# Design review: a nanobody against stage III sporulation protein D

The starting design is a 116-residue nanobody that lies along a helix near the N terminus of its target, stage III sporulation protein D from Eubacteriales. All structures and binding changes described here are computational predictions, not experimental observations.

Target sequence: MERWAYEYFRRCEIEERCKQEAEWLLDHPKDGVRKIAGEFCISKSQVHRDLHELKHIDDDLYIQCRNILRRHRRSR

Starting design: QLQLVESGGGLVQAGGSLRLSCTASGSATSMGWFRQGPGKEREFVAVIIVSSGRAYYVDSVKGRFTISRDNAKNTLYLQMNSLKSEDTAVYYCAARSSESPDKIYWGKGTRVTVSS

Backbone model:
């Protein structure tokens, strides 16, 4: 297997997953990380990691997602 | 085994356009184009995620190249506009499948020559 080509494919696929999770959260702003994890069949820890990775992919999208999740904590 | 067949390569003048095609024999989760210029290593050009249609490009081709896919024909395209001499290369179709996540399937390549 050509490792460098695999890494480019995987980079694009990971960015796509991060964006899909973010878009889900924007469309369902009352949903928490547990719901996102269920929807994408991944762990809550992976969702946290993916949403944090947005800082390096699209900082504005990262800030929007972070603010939505912060509102959940404020609302109690 | 996923098979990929490219077509559409040729000789084109700088500033011109060309469209590459790649027909796949089975399903892929992501597909892309890579290229290898004379005396150079194979490099990434673009990838499309089949489920969402979202595309990713190397910076040097952004705004000039468009990757797309016709799901009904199981065919991947690369529309290349504003071609430059540095775009001269053999262009390879590539794909990944969930059934063999560690493997990349490659076509035989199609040659694009951009003359000045």
């Amino acid at each position: 297997m050509e490792r460098w080509a695999y890494e480019y494919f995987r980079r694009c696929e990971i960015e796509e997953r991060c964006k899909q999770e973010a878009e889900w959260l924007l469309d369902h702003p009352k949903d928490g990380v547990r719901k996102i994890a269920g929807e994408f069949c991944i762990s809550k820890s992976q969702v946290h990691r993916d949403l944090h990775e947005l800082k390096h992919i699209d900082d504005d999208l990262y800030i929007q997602c972070r603010n939505i999740l912060r509102r959940h904590r404020r609302s109690r | 085994q996923l098979q990929l067949v490219e077509s559409g390569g040729g000789l084109v003048q700088a500033g011109g356009s060309l469209r590459l095609s790649c027909t796949a024999s089975g399903s892929a989760t992501s597909m892309g184009w890579f290229r290898q210029g004379p005396g150079k290593e194979r490099e990434f050009v673009a990838v499309i995620i089949v489920s969402s249609g979202r595309a990713y490009y190397v910076d040097s081709v952004k705004g000039r190249f468009t990757i797309s896919r016709d799901n009904a024909k199981n065919t991947l395209y690369l529309q290349m506009n504003s071609l430059k001499s540095e775009d001269t290369a053999v262009y390879y179709c590539a794909a990944r499948s969930s059934e063999s996540p560690d493997k990349i399937y490659w076509g035989k390549g199609t040659r694009v020559t951009v003359s000045s």

Numbering is sequential along each chain and follows no antibody scheme. At one end of the site, binder residues F34, V47, A94 and I104 gather around target F9, while binder F44 rests against target Y8 and C12. Farther along, the helix turns polar. Target E13 takes a hydrogen bond from binder S30 and a salt bridge from binder R96. Target E16 is surrounded by binder I49, S52, R54 and Y56.

## I104→L

The first variant swaps binder I104 for its isomer leucine, and it is inferior to the starting design by the score. Both side chains lie against target A5, Y6 and F9. Elsewhere the changes are mixed: binder Y56 loses its packing with target E15 and a hydrogen bond to E16, while binder T29 gains a hydrogen bond to target E13. These shifts offer no clear cause. The starting sequence remains the working design.

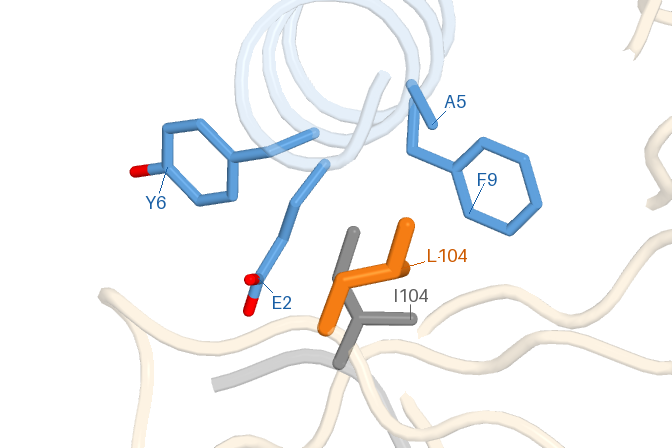
Binder I104→L beside target E2, A5, Y6 and F9, with the old side chain gray, the new one orange and target residues blue. Here and below, any dashes link polar atoms that lie close in one sampled model; the text goes by what most predictions agree on, which may be fewer bonds.

## V47→Y

With V47→Y, the binder scores as far inferior to the working design. Valine fits against target F9 and C12 in the middle of the interface, whereas the tyrosine variant cannot be placed reliably on the target. A large ring with a hydroxyl probably overfills a space suited to a small hydrophobic group.

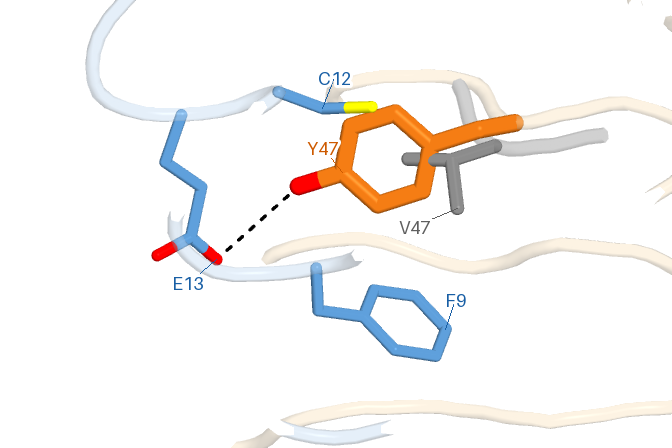
Binder V47→Y with target F9, C12 and E13.

## S30→M

Methionine in place of binder S30 gives an inferior score. It keeps serine's contact with target F9 but cannot reproduce the hydroxyl's hydrogen bond to E13. Binder I49, Y56 and R96 also each lose some packing, so the longer side chain seems to give little in return.

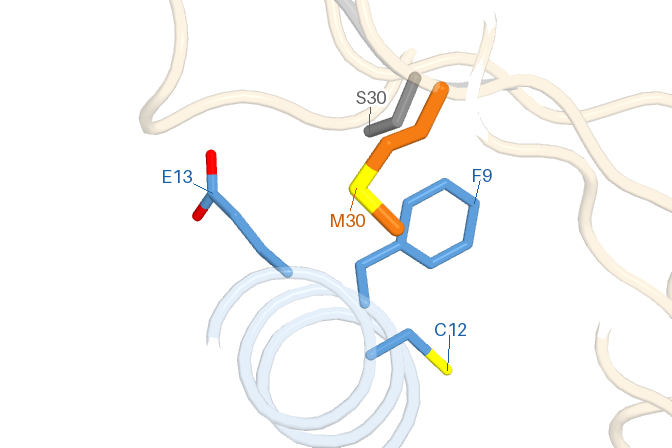
Binder S30→M near target F9, C12 and E13.

## D102→S

The binder mutation D102→S leaves the score essentially level. Aspartate only grazes target M1, and serine only grazes target Y6. This position appears too peripheral for its charge to matter much, and the working design keeps D102.

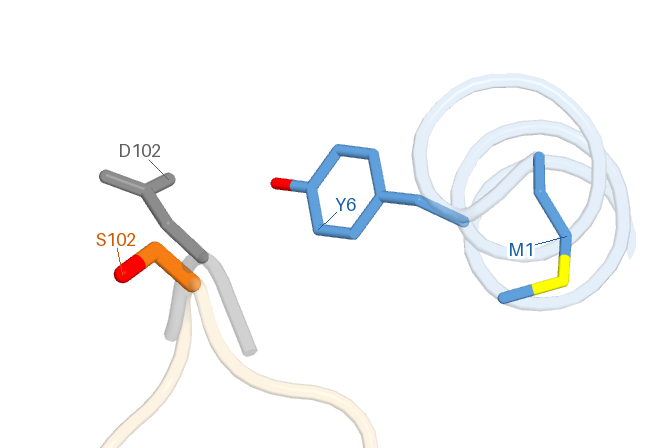
Binder D102→S alongside target M1 and Y6.

## S30→G

Removing the side chain of binder S30 yields a variant that is inferior by the score. Glycine makes no hydrogen bond to target E13 and hardly reaches F9. Since both a larger and a smaller residue forfeit that bond, the serine hydroxyl is probably useful in this version of the binder.

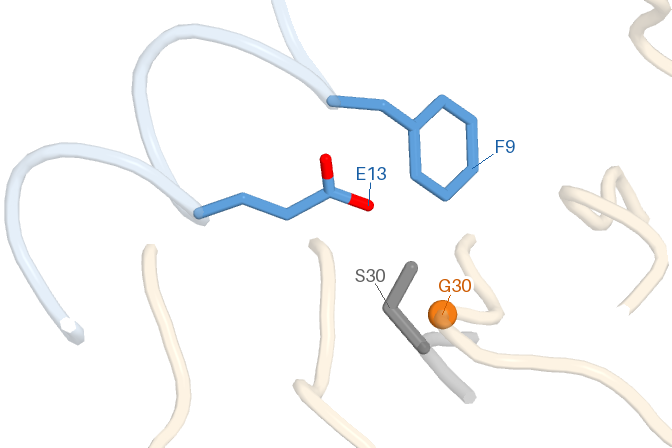
Binder S30→G facing target F9 and E13.

## R96→I

Binder R96→I is inferior in score to the working design. Isoleucine preserves the packing against target Y6 and F9 and removes a positive charge from the vicinity of target R10, but it gives up the salt bridge to E13. That attraction apparently outweighs the nearby repulsion, and a new hydrogen bond from the binder's P101 backbone to target Y6 does not make up the difference.

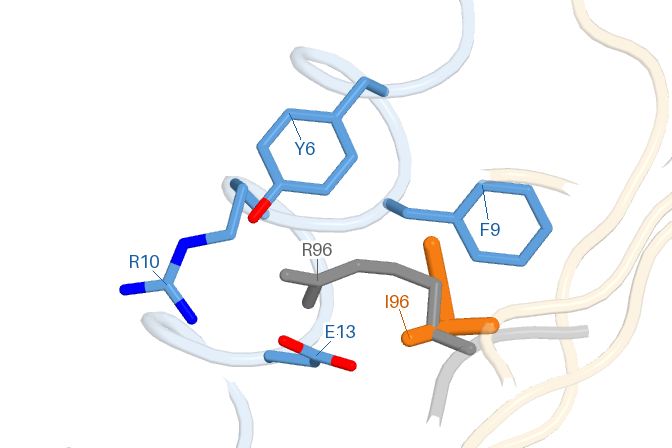
Binder R96→I among target Y6, F9, R10 and E13.

## I104→K

Lysine replaces binder I104, and the score is far inferior. Isoleucine covers target A5, Y6 and F9; with lysine, no dependable bound arrangement emerges. The likely cost is stripping water from a charged amine to set it against a largely nonpolar patch.

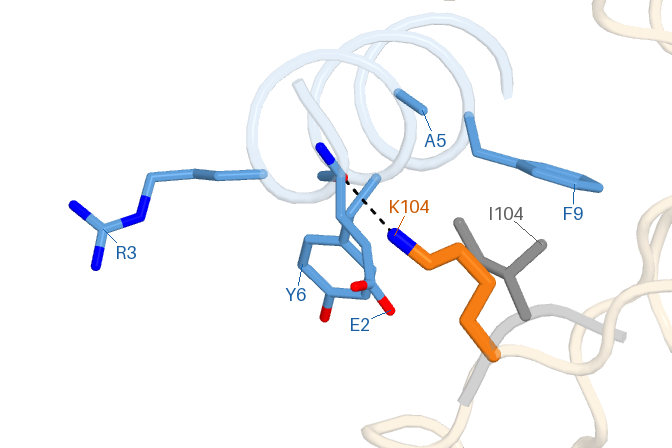
Binder I104→K with target E2, R3, A5, Y6 and F9.

## I49→F

Changing binder I49 to phenylalanine makes the design superior by the score. The ring retains isoleucine's contacts with target E13 and E16 and extends to C12. It plausibly covers more of the helix, since even glutamates offer nonpolar methylene groups to pack against. The gain comes although binder S30 loses its contact with target F9 and its hydrogen bond to E13, so that bond is not indispensable. F49 enters the working design.

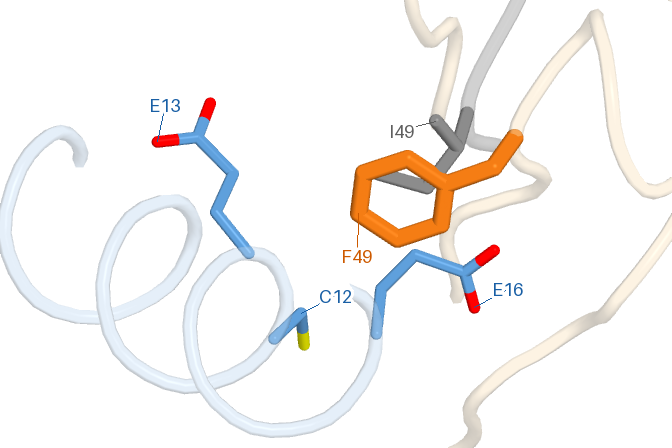
Binder I49→F against target C12, E13 and E16.

## S51→T

On the new working design, binder S51→T scores about the same. Serine is at the limit of contact with target Q20, and threonine has no consistent partner. The added methyl group seems to find nothing to cover, and S51 stays.

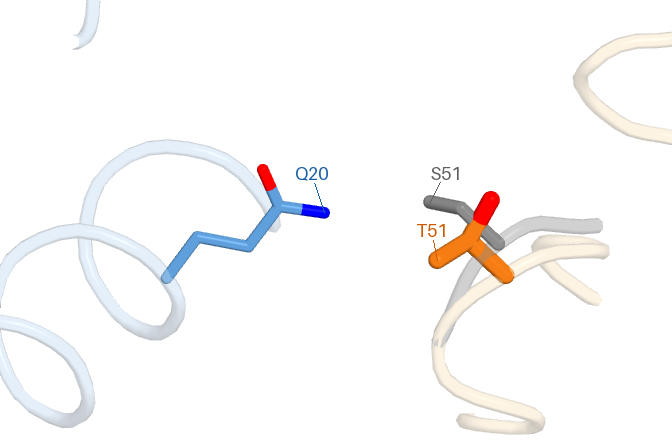
Binder S51→T near target Q20.

## I104→L with F49 present

Binder I104→L returns, now alongside F49, and the variant is superior to the working design by the score. Where isoleucine meets target A5, Y6 and F9, leucine meets M1 and F9.

The surrounding contacts adjust too. Binder E41 reaches target E2, binder F44 reaches target F9, and the backbone of binder Y57 forms a hydrogen bond with target Y8. In exchange, binder A94, R96 and W106 lose contact with target F9, Y6 and A5, respectively.

Only F49 distinguishes this variant from the first, so leucine's effect depends on the residue at 49. Perhaps the ring permits a slightly different seating that suits leucine's branching. The working design now carries both F49 and L104.

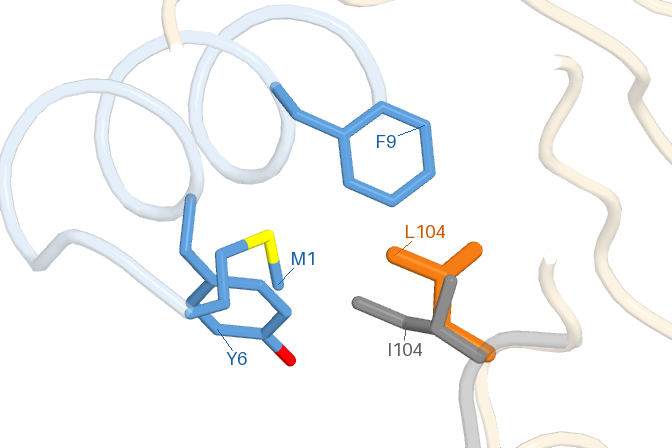
Binder I104→L with target M1, Y6 and F9, the previous binder superimposed on the new pose.

## R96→H

Histidine at binder position 96 proves inferior to arginine by the score. It still touches target F9, but the salt bridge to E13 is gone, and binder L104 and W106 lose contact with target M1. Histidine is shorter and mostly neutral. Together with the isoleucine result, this suggests that the position needs arginine's reach and charge.

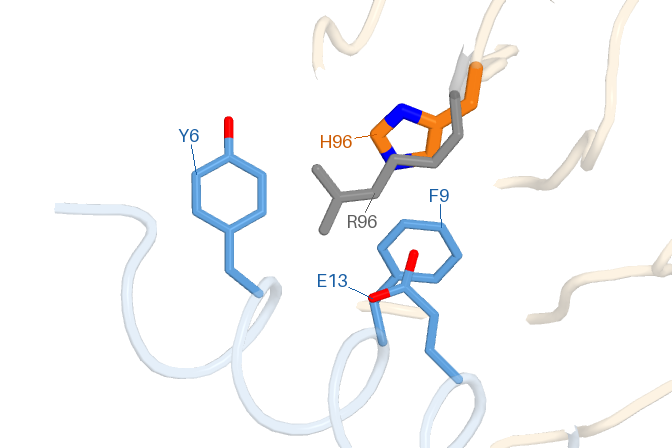
Binder R96→H beside target Y6, F9 and E13.

## R54→N

The variant carrying binder R54→N has an inferior score. Arginine stretches along target E16 and K19 and forms salt bridges with E16 and E23. Asparagine touches and hydrogen-bonds to E16 alone, and the bond from binder S51 to target Q20 also disappears. A short, neutral amide seems only a partial substitute for a cation spanning both glutamates.

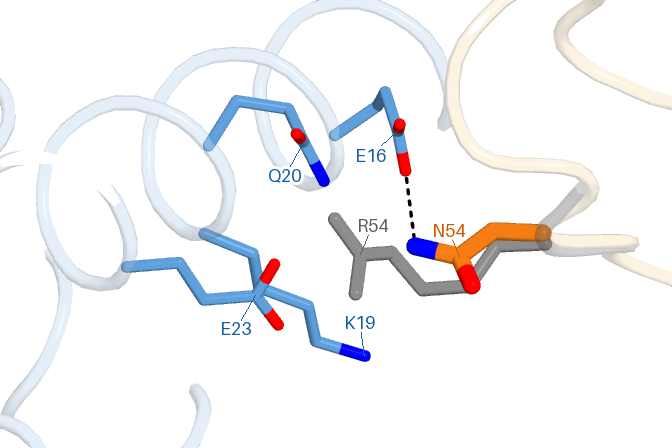
Binder R54→N with target E16, K19, Q20 and E23.

## Y56→N

By the score, binder Y56→N is far inferior. Tyrosine lies across target C12, E15 and E16 and hydrogen-bonds to E16, while asparagine holds no lasting contact. The nanobody shifts: its S30 returns to target F9 and E13, but its F44 leaves target F9 and C12. The tyrosine therefore appears to help position the whole binder.

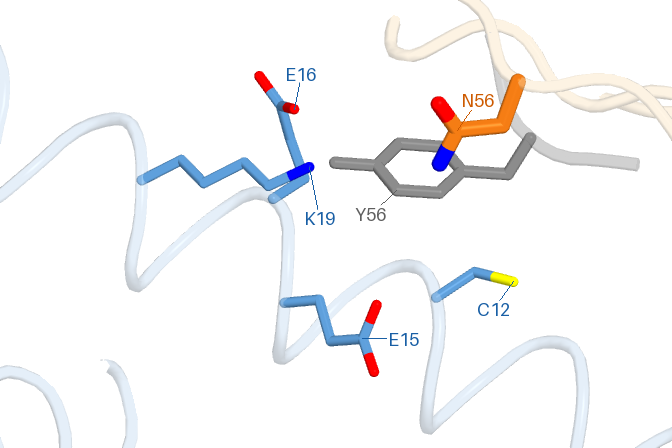
Binder Y56→N near target C12, E15, E16 and K19.

## R54→L

Putting leucine in place of binder R54 produces a far inferior score. Leucine cannot form arginine's salt bridges to target E16 and E23, and the modelled complex is too uncertain to assign new contacts. Asparagine's milder penalty may reflect its ability to hydrogen-bond to this charged surface, which a hydrocarbon side chain lacks.

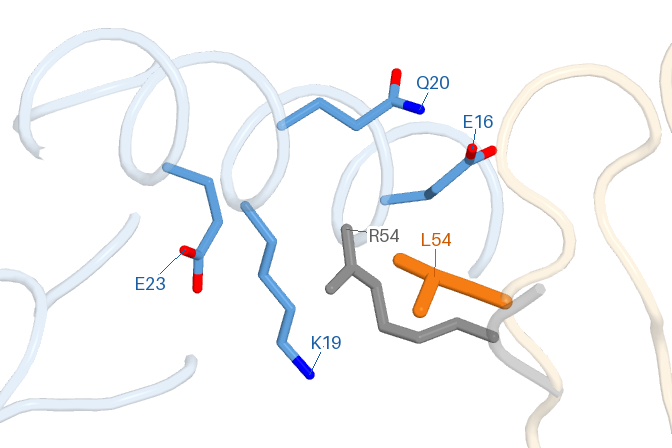
Binder R54→L facing target E16, K19, Q20 and E23.

## S51→Y

Binder S51→Y scores on a par with the working design. In that design's current pose, serine hydrogen-bonds to target Q20, which tyrosine merely brushes. The rim of the interface seems to have room for a ring without rewarding it, and serine is retained.

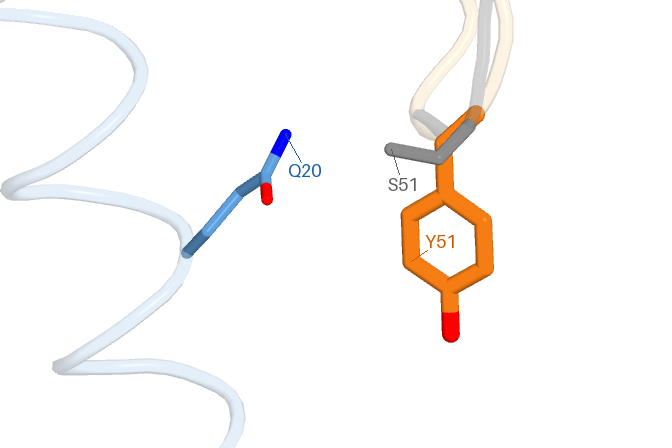
Binder S51→Y beside target Q20.

## S51→V

Valine at binder position 51 makes no appreciable difference to the score. It drops serine's hydrogen bond to target Q20 and finds no stable replacement contact. That bond probably contributes little, as is common where water can compete. The working design is unchanged.

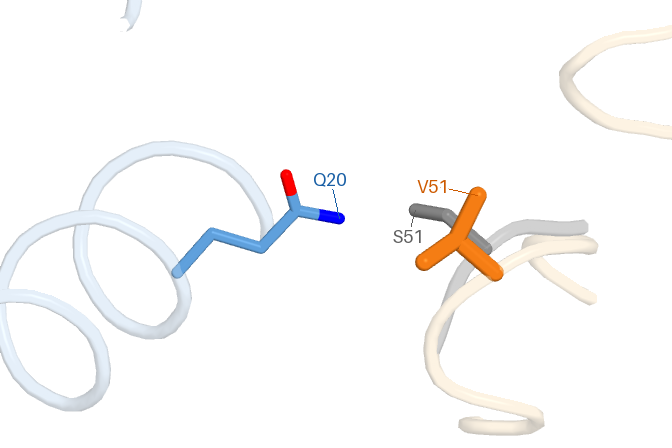
Binder S51→V with target Q20.

## The final design: I49→F and I104→L

The best design overall carries I49→F and I104→L. It is far superior to the starting design by the score, and its interface is predicted with confidence.

Final sequence: QLQLVESGGGLVQAGGSLRLSCTASGSATSMGWFRQGPGKEREFVAVIFVSSGRAYYVDSVKGRFTISRDNAKNTLYLQMNSLKSEDTAVYYCAARSSESPDKLYWGKGTRVTVSS

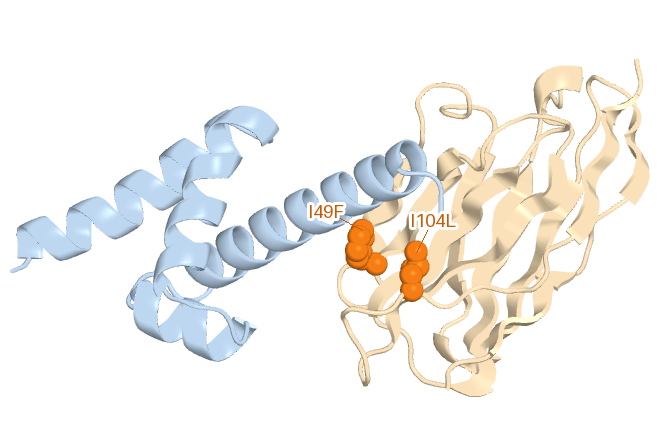
The whole final complex, with the target pale blue, the binder pale orange and the changed side chains F49 and L104 as orange spheres.

## What this target wants from a binder

The predictions favor closely fitted hydrophobic side chains around target F9 and C12, supplied by binder F34, F44, V47, F49 and L104. Phenylalanine is preferred to isoleucine at 49. At 104, leucine is preferred only with F49 present, so a rejected conservative mutation can merit another look once the interface changes.

Along the acidic stretch of the helix, the predictions favor long, positive side chains: binder R96 for target E13, and binder R54 for target E16 and E23. Binder Y56 adds a broad aromatic surface and a hydrogen bond. Binder positions 51 and 102 tolerate the substitutions tried but gain nothing from them.

The changes to avoid, given their large cost in predicted binding, are a bulky ring at binder position 47, a positive charge at 104, a small amide at 56 and a hydrophobic residue at 54. Smaller penalties follow replacing R96 with isoleucine or histidine, R54 with asparagine or, in the starting design, S30 with methionine or glycine.